# Fitting a nanobody to a thioredoxin-like surface

How can a binder cover exposed hydrophobic side chains while satisfying the charged and polar groups scattered among them? That is the problem posed by this site on a thioredoxin-like fold domain-containing protein from the Parcubacteria group. All structures and binding effects here are computational estimates that still need experimental testing.

Target sequence: MNKEIKMTLVTREGCVHCAQTKELLKKIQPEYPELVVEEIDMITPQGQELISKFGIMSSPGIIINGELFSMGGTTEKELREKFATLRS

Starting nanobody (VHH): QVQLQESGGGLVQAGGSLRLSCAASERIDSLELTGWYRQAPGKEREFVATIERKGKTYYADSVKGRFTISRDNAKNTVYLQMNSLKPEDTAVYYCAALVETPYGFMPYWGQGTQVTVSS

Modelled complex:
């Protein structure tokens, strides 16, 4: 049983890279049942605090287990490598 | 590239009022979000109040009922009216904006203005 992976997506409606990241996650998430994803809109108070706290300079912001993983988007390879690291 | 310039900070006694202004280099009704953050010494920067493009406002719990955000689109200016000020409101107040670009939504920050509330 793999340890839970907590991901927070800091996004905004109309953001192309945000939509691309969500499609990528939909594709690969069945392989990672331990992955729990929460999406936070950038314009909410919670989203604004995450932007400030983690220094997010471009949407989407991707936070994994409380650490900034990526901003502006990611790739399938980068995500799979990160998840493999977290499983080891 | 949006530029933000704050003004109106200063020294005020507890219970007093102060009004901050933020002039933007672009039309504020074209910015996804504009508003205010603050940072007290030794603390993380925290959300204070924001207004989105369509006019909806958001406030931190610690300032609700005391602070009011507003804007004047003709002057490209966002205001923060601060009433019933407390010593814990002492901080550098930063104007902030969230801007849509081809690369995504990006935050921008002003240089900050000091607000000091004496007891």
């Amino acid at each position: 049983m793999n340890k839970e992976i907590k991901m927070t997506l800091v996004t905004r409606e109309g953001c192309v890279h945000c939509a691309q990241t969500k499609e990528l996650l939909k594709k690969i998430q069945p392989e990672y049942p331990e992955l729990v994803v929460e999406e936070i809109d950038m314009i909410t108070p919670q989203g604004q605090e995450l932007i400030s706290k983690f220094g997010i300079m471009s949407s989407p912001g991707i936070i994994i287990n409380g650490e900034l993983f990526s901003m502006g988007g990611t790739t399938e390879k980068e995500l799979r490598e990160k998840f493999a690291t977290l499983r080891s | 590239q949006v530029q933000l310039q704050e003004s109106g900070g200063g020294l005020v006694q507890a219970g007093g009022s102060l009004r901050l202004s933020c002039a933007a280099s672009e039309r504020i009704d074209s910015l996804e979000l504009t508003g205010w953050y603050r940072q007290a010494p030794g603390k993380e920067r925290e959300f204070v109040a924001t207004i989105e493009r369509k006019g909806k406002t958001y406030y931190a719990d610690s300032v609700k009922g005391r602070f009011t955000i507003s804007r004047d689109n003709a002057k490209n200016t966002v205001y923060l009216q601060m009433n019933s000020l407390k010593p814990e409101d002492t901080a550098v107040y930063y104007c902030a904006a969230l801007v849509e670009t081809p690369y995504g939504f990006m935050p921008y920050w002003g240089q900050g203005t000091q607000v000091t509330v004496s007891s």

Numbering is sequential along each chain, with no antibody scheme applied. At the start, the binder's CDR1 reaches target Arg12, Ile43 and Gln48, its framework and CDR2 meet the target helix around Gln48, and its CDR3 lies against target loops carrying Cys15 and Ser59. Each mutant is made from, and compared with, the incumbent, the best design so far.

## 1. E32Q

After E32Q, how well does this nanobody bind? Probably far less well than before.

Binder Glu32 in CDR1 forms a salt bridge with target Arg12, whereas the mutant cannot be placed reliably on the target. Glutamine has nearly the same shape as glutamate but is neutral, which suggests that the charge matters.

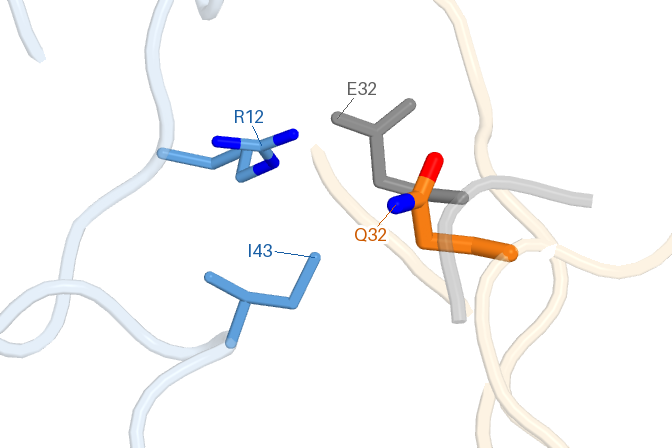
E32Q beside target Arg12 and Ile43, with the old side chain gray, the new one orange and target residues blue. The close-ups each come from a single predicted structure, whose polar contacts are dashed; some don't hold up in repeat predictions, and the text doesn't count them.

## 2. M106G

Where does M106G land relative to the incumbent? On par, by prediction, so it is not adopted.

Binder Met106 in CDR3 rests against target Ser58, while glycine only grazes Met57 and Ser58. The methionine side chain apparently contributes little.

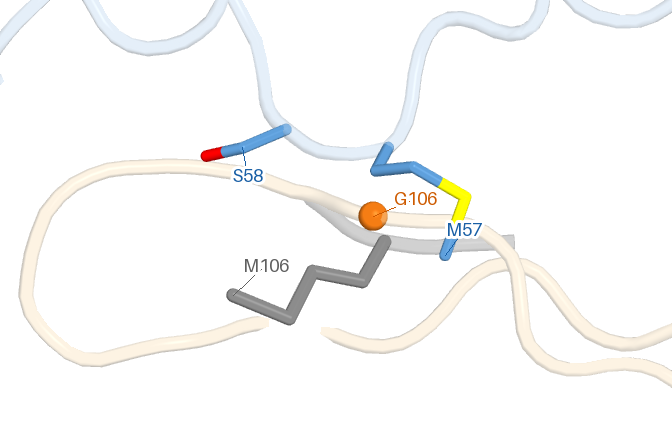
M106G beside target Met57 and Ser58.

## 3. F105D

What is the binding verdict on F105D? Unfavorable: much weaker predicted binding.

Binder Phe105 in CDR3 lies against target Arg12, Cys15 and Met42, and its backbone hydrogen-bonds to Ser59. With aspartate, no dependable binding mode emerges. Although an arginine is nearby, a small carboxylate seems unable to replace a broad nonpolar ring.

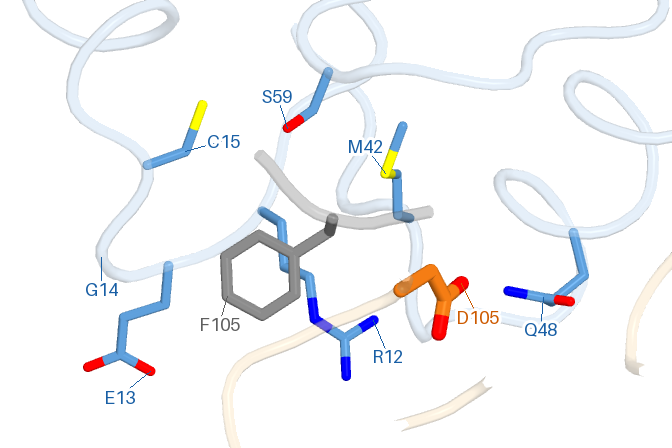
F105D among target Arg12, Cys15, Met42 and Ser59.

## 4. E32T

How well does the nanobody bind with E32T? Probably less well than before.

The salt bridge disappears, and threonine only brushes target Arg12 and Met42. Binder Phe105 also loses its packing on target Arg12 and Cys15 and its backbone pairing with Ser59. New contacts with target Ile43 and Lys53 do not appear to compensate. Again, the missing charge is a likely cause.

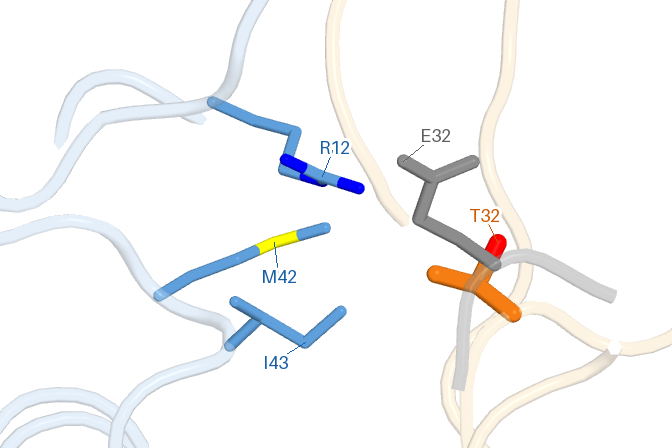
E32T beside target Arg12, Met42 and Ile43.

## 5. M106F

Where does M106F stand against the incumbent? Below it in predicted binding.

Phenylalanine sits against target Ser58 just as methionine does, so the ring finds no new partner. The contacts do not explain the decline.

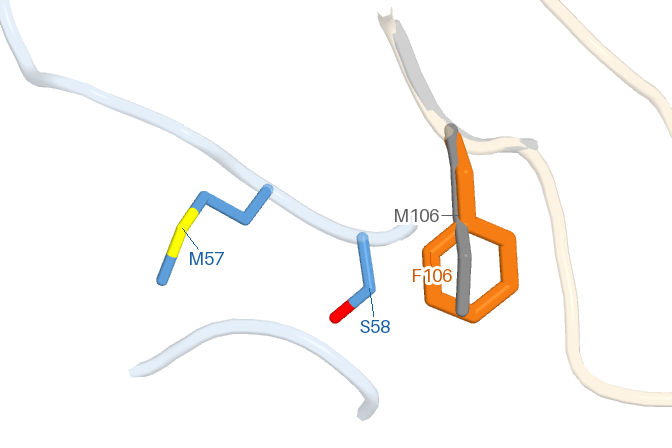
M106F near target Met57 and Ser58.

## 6. T50I+F105Y

What is the verdict on T50I+F105Y? Unfavorable: binding is expected to be far weaker.

Binder Thr50 in CDR2 touches and hydrogen-bonds to target Gln48, and isoleucine lacks the hydroxyl for such a bond. Tyrosine adds a hydroxyl to the ring lying against target Arg12, Cys15 and Met42. The mutant has no trustworthy placement, and this pair alone cannot show which mutation is responsible.

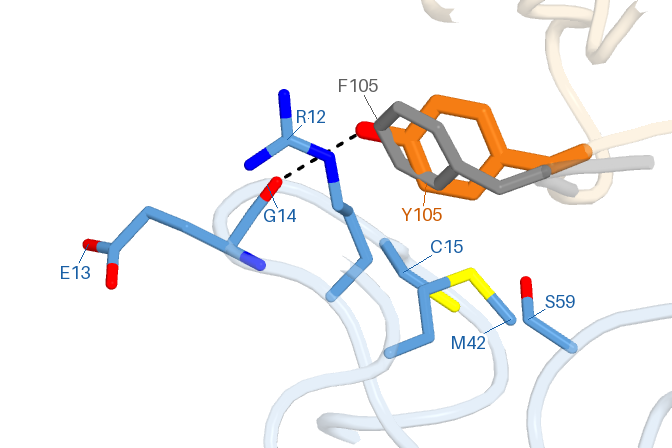
F105Y among target Arg12, Cys15, Met42 and Ser59.

## 7. E100S

After E100S, how well does the nanobody bind? Probably much less well.

Binder Glu100 in CDR3 only skims target Gly14, and serine makes no lasting contact. Binder Met106 also slips off target Ser58. These small changes hardly explain so large a drop, although the glutamate might help through loop shape or longer-range electrostatics.

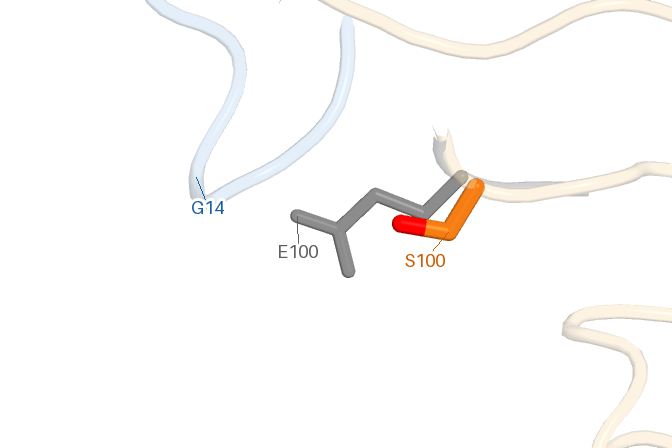
E100S near target Gly14.

## 8. E52D

Where does E52D land relative to the incumbent? Above it in predicted binding, so it becomes the new incumbent.

Binder residue 52 in CDR2 keeps its charge and shortens by a methylene group. Either side chain makes only glancing contact with target Ile43, so the contacts leave the gain unexplained.

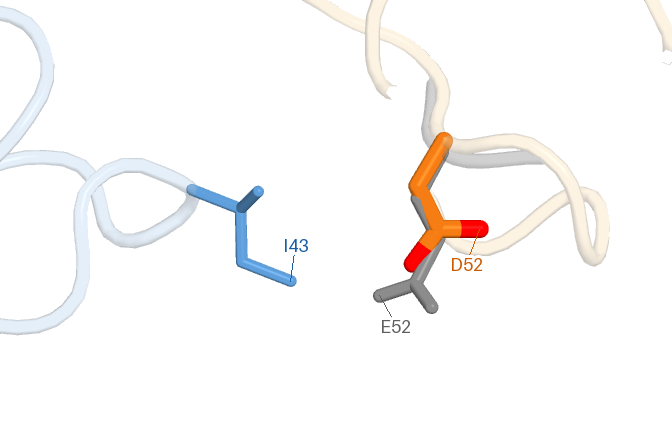
E52D near target Ile43.

## 9. F105L

What is the binding verdict on F105L? Unfavorable: far weaker computed binding.

Phenylalanine fits against target Arg12, Cys15 and Met42, but the leucine mutant finds no convincing position on the target. Hydrophobicity alone seems insufficient. A flat ring can probably lie along the arginine in a way that a smaller, branched side chain cannot.

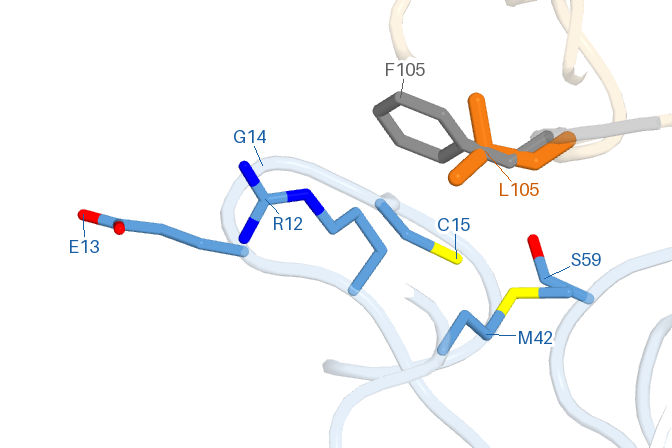
F105L among target Arg12, Cys15, Met42 and Ser59.

## 10. P107F

After P107F, how well does the nanobody bind? Probably better than before, and the mutation joins E52D in the incumbent.

Binder Pro107 in CDR3 contacts target Ile51, Ile56 and Met57. Phenylalanine keeps Ile51 and Met57 and adds a backbone-to-backbone hydrogen bond with Met57. Proline has no amide hydrogen to donate, so the gain may come from the backbone as well as the ring.

Elsewhere, binder Tyr103 gains backbone pairing with target Val16 and His17. Binder Tyr37 shifts its hydrogen bond from the backbone of target Gln48 to the side chain, and binder Phe105 leaves target Met42.

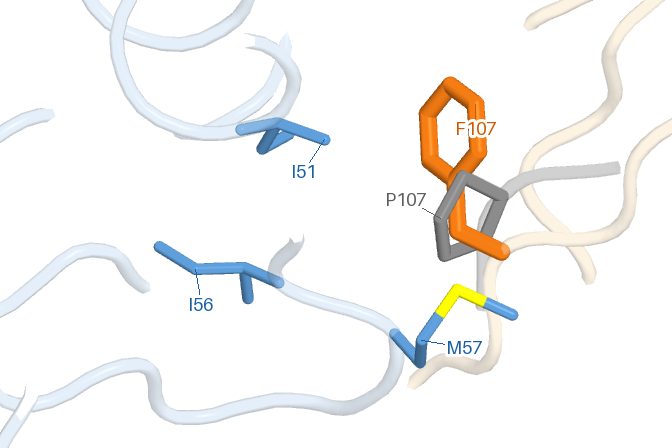
P107F beside target Ile51, Ile56 and Met57.

## 11. F105Y

Where does F105Y alone stand against the incumbent? About level in predicted binding, so phenylalanine stays.

Tyrosine preserves the packing on target Arg12 and Cys15 and the backbone bonding to Ser59, adding a hydrogen bond to the backbone of target Glu13 without evident benefit. This tolerance casts suspicion on T50I in mutant 6, although the incumbent has changed since then.

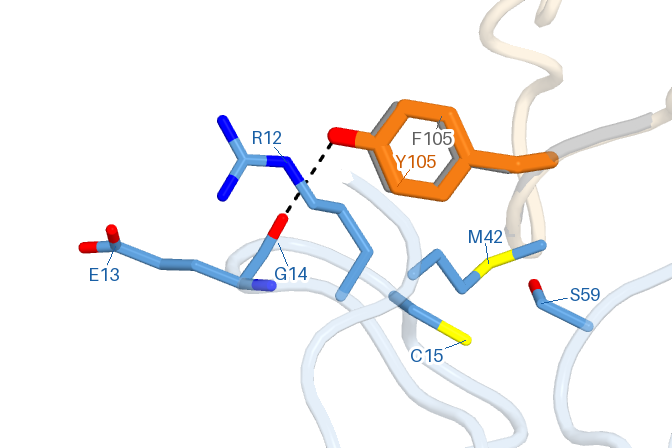
F105Y among target Arg12, Glu13, Cys15 and Ser59.

## 12. F105G

What is the verdict on F105G? Unfavorable: much weaker modelled binding.

Glycine retains the backbone hydrogen bonds to target Ser59 but has nothing to lay against Arg12 and Cys15. Because the backbone bonding survives, the loss points to the ring itself.

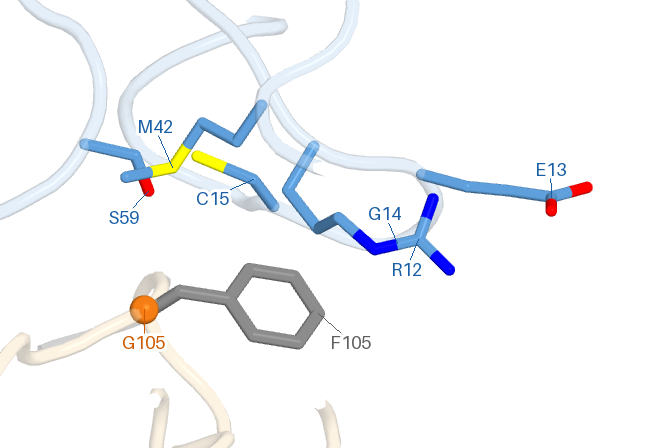
F105G among target Arg12, Cys15 and Ser59.

## 13. M106G

How well does the present incumbent bind after M106G? Probably about as well as before, and methionine is retained.

Packing on target Ser58 again gives way to faint contact with Met57 and Ser58. Binder Tyr37 and Tyr103 gain contacts with target Gln48 and Val16, respectively, with no apparent net effect.

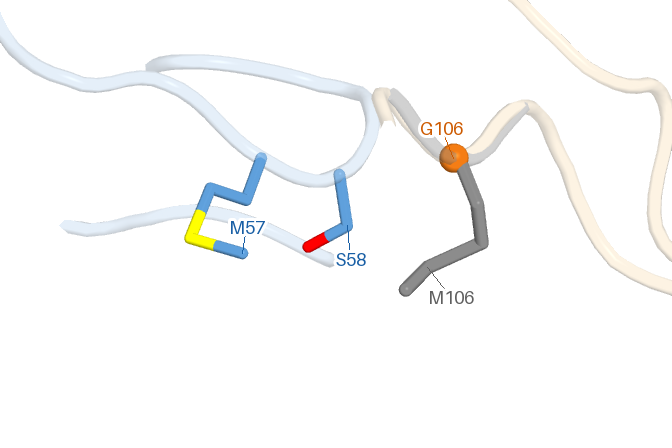
M106G near target Met57 and Ser58.

## 14. E32Y+Y58W

Where does E32Y+Y58W land relative to the incumbent? Far below it, by prediction.

Binder Tyr32 touches and hydrogen-bonds to target Arg12 but cannot form a salt bridge. In CDR2, binder Trp58 keeps tyrosine's contact with target Pro45 and adds Ile43, while binder Leu33 loses target Gln48. The lost charge fits the earlier results at position 32, but neither mutation is tested alone.

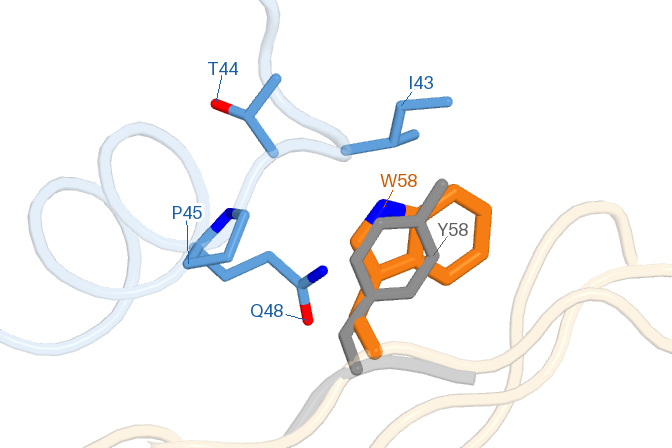
Y58W beside target Ile43, Thr44, Pro45 and Gln48.

## 15. T50S

What is the binding verdict on T50S? Indifferent: no real predicted change, so threonine remains.

Serine keeps the hydrogen bond to target Gln48 while giving up the packing against it. The hydroxyl therefore seems more useful than threonine's methyl group.

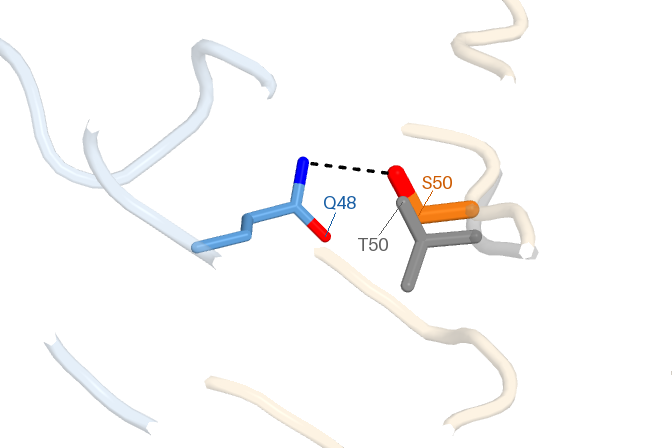
T50S beside target Gln48.

## 16. G104N+F107W

After G104N+F107W, how well does the nanobody bind? Probably better than before, and both mutations enter the incumbent.

Binder Gly104 in CDR3 scarcely reaches target Cys15, Val16 and Ser59. Asparagine leans on target His17 and hydrogen-bonds to the Ser59 backbone, a natural role for an amide. Binder Trp107 keeps phenylalanine's contacts with target Ile51 and Met57, backbone bond included, while binder Met106 loosens from target Ser58. The new contacts belong to asparagine, but the larger ring may also help, so the credit goes to the pair.

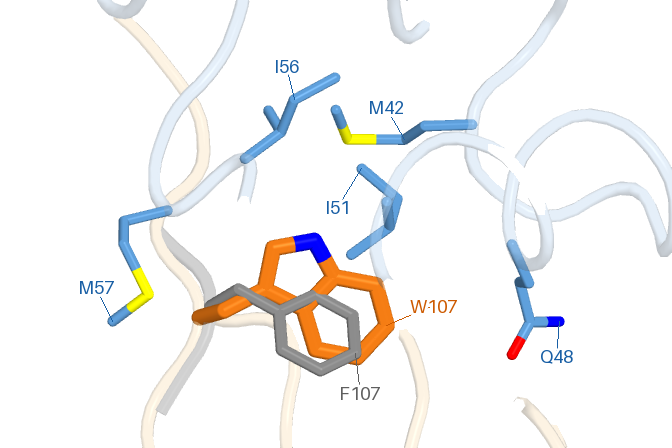
F107W among target Met42, Gln48, Ile51, Ile56 and Met57.

## 17. Y58E

Where does Y58E stand against the incumbent? Far below it in expected binding.

Binder Tyr58 now covers target Ile43 and Pro45, whereas glutamate holds only Pro45. Among other shifts, binder Thr50 loses its hydrogen bond to target Gln48. Placing a carboxylate on this nonpolar patch probably costs hydration without supplying a charged partner.

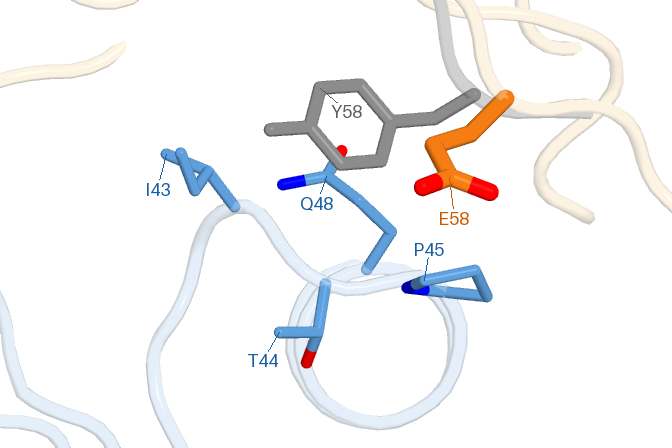
Y58E beside target Ile43, Pro45 and Gln48.

## 18. N104D+M106G

What is the verdict on N104D+M106G? Unfavorable: weaker predicted binding, so the incumbent stands.

Binder Asp104 still meets target His17 but loses the hydrogen bond to the Ser59 backbone, plausibly because aspartate lacks asparagine's donor group. Binder residue 106 only grazes target Met57 and Ser58 either way. M106G is neutral in earlier designs, making N104D the likelier cause, though it is not isolated here.

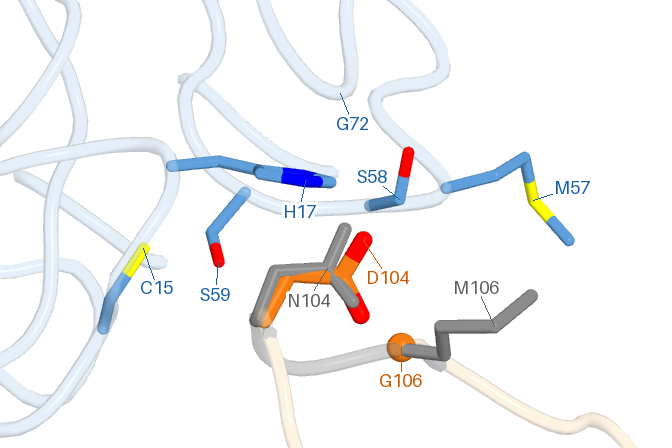
N104D+M106G near target His17, Met57, Ser58 and Ser59.

## The resulting design

The best design is mutant 16, which carries E52D+G104N+P107W relative to the start. It is predicted to bind far better than the starting nanobody, and its interface is modelled with confidence.

Final sequence: QVQLQESGGGLVQAGGSLRLSCAASERIDSLELTGWYRQAPGKEREFVATIDRKGKTYYADSVKGRFTISRDNAKNTVYLQMNSLKPEDTAVYYCAALVETPYNFMWYWGQGTQVTVSS

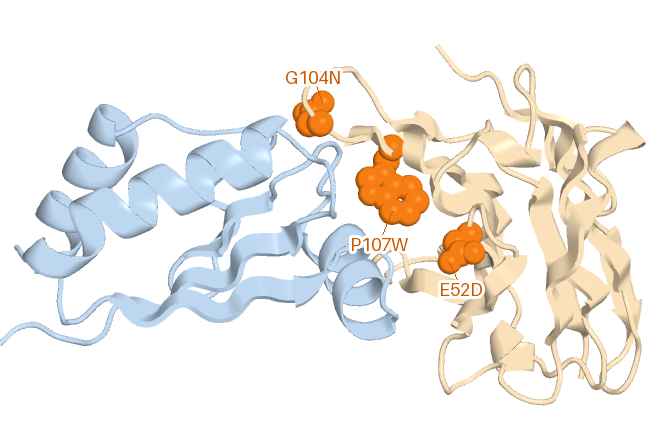
The final complex, with the target pale blue, the binder pale orange and side chains that differ from the start as orange spheres.

## What this target wants from a binder

The predictions favor glutamate at binder position 32, opposite target Arg12, and phenylalanine or tyrosine at binder position 105, against target Arg12 and Cys15. At binder position 107, they prefer an aromatic residue to proline, covering target Ile51 and Met57. Tryptophan there together with binder Asn104 does best, in a CDR3 whose backbone pairs with target Val16, His17, Met57 and Ser59.

In CDR2, the predictions favor a small hydroxyl side chain at binder position 50 for target Gln48, and binder Tyr58 over target Ile43 and Pro45. Binder Asp52 and Glu100 are also preferred, for reasons the contacts do not reveal. Binder Leu33, Tyr37 and Phe47 line the interface but remain untested.

The changes to avoid, by these predictions, are neutralizing binder position 32, removing the ring at 105, putting serine at 100, and placing an acid at 58 or, less certainly, at 104. Binder position 106 can do without a side chain, but phenylalanine there is disfavored.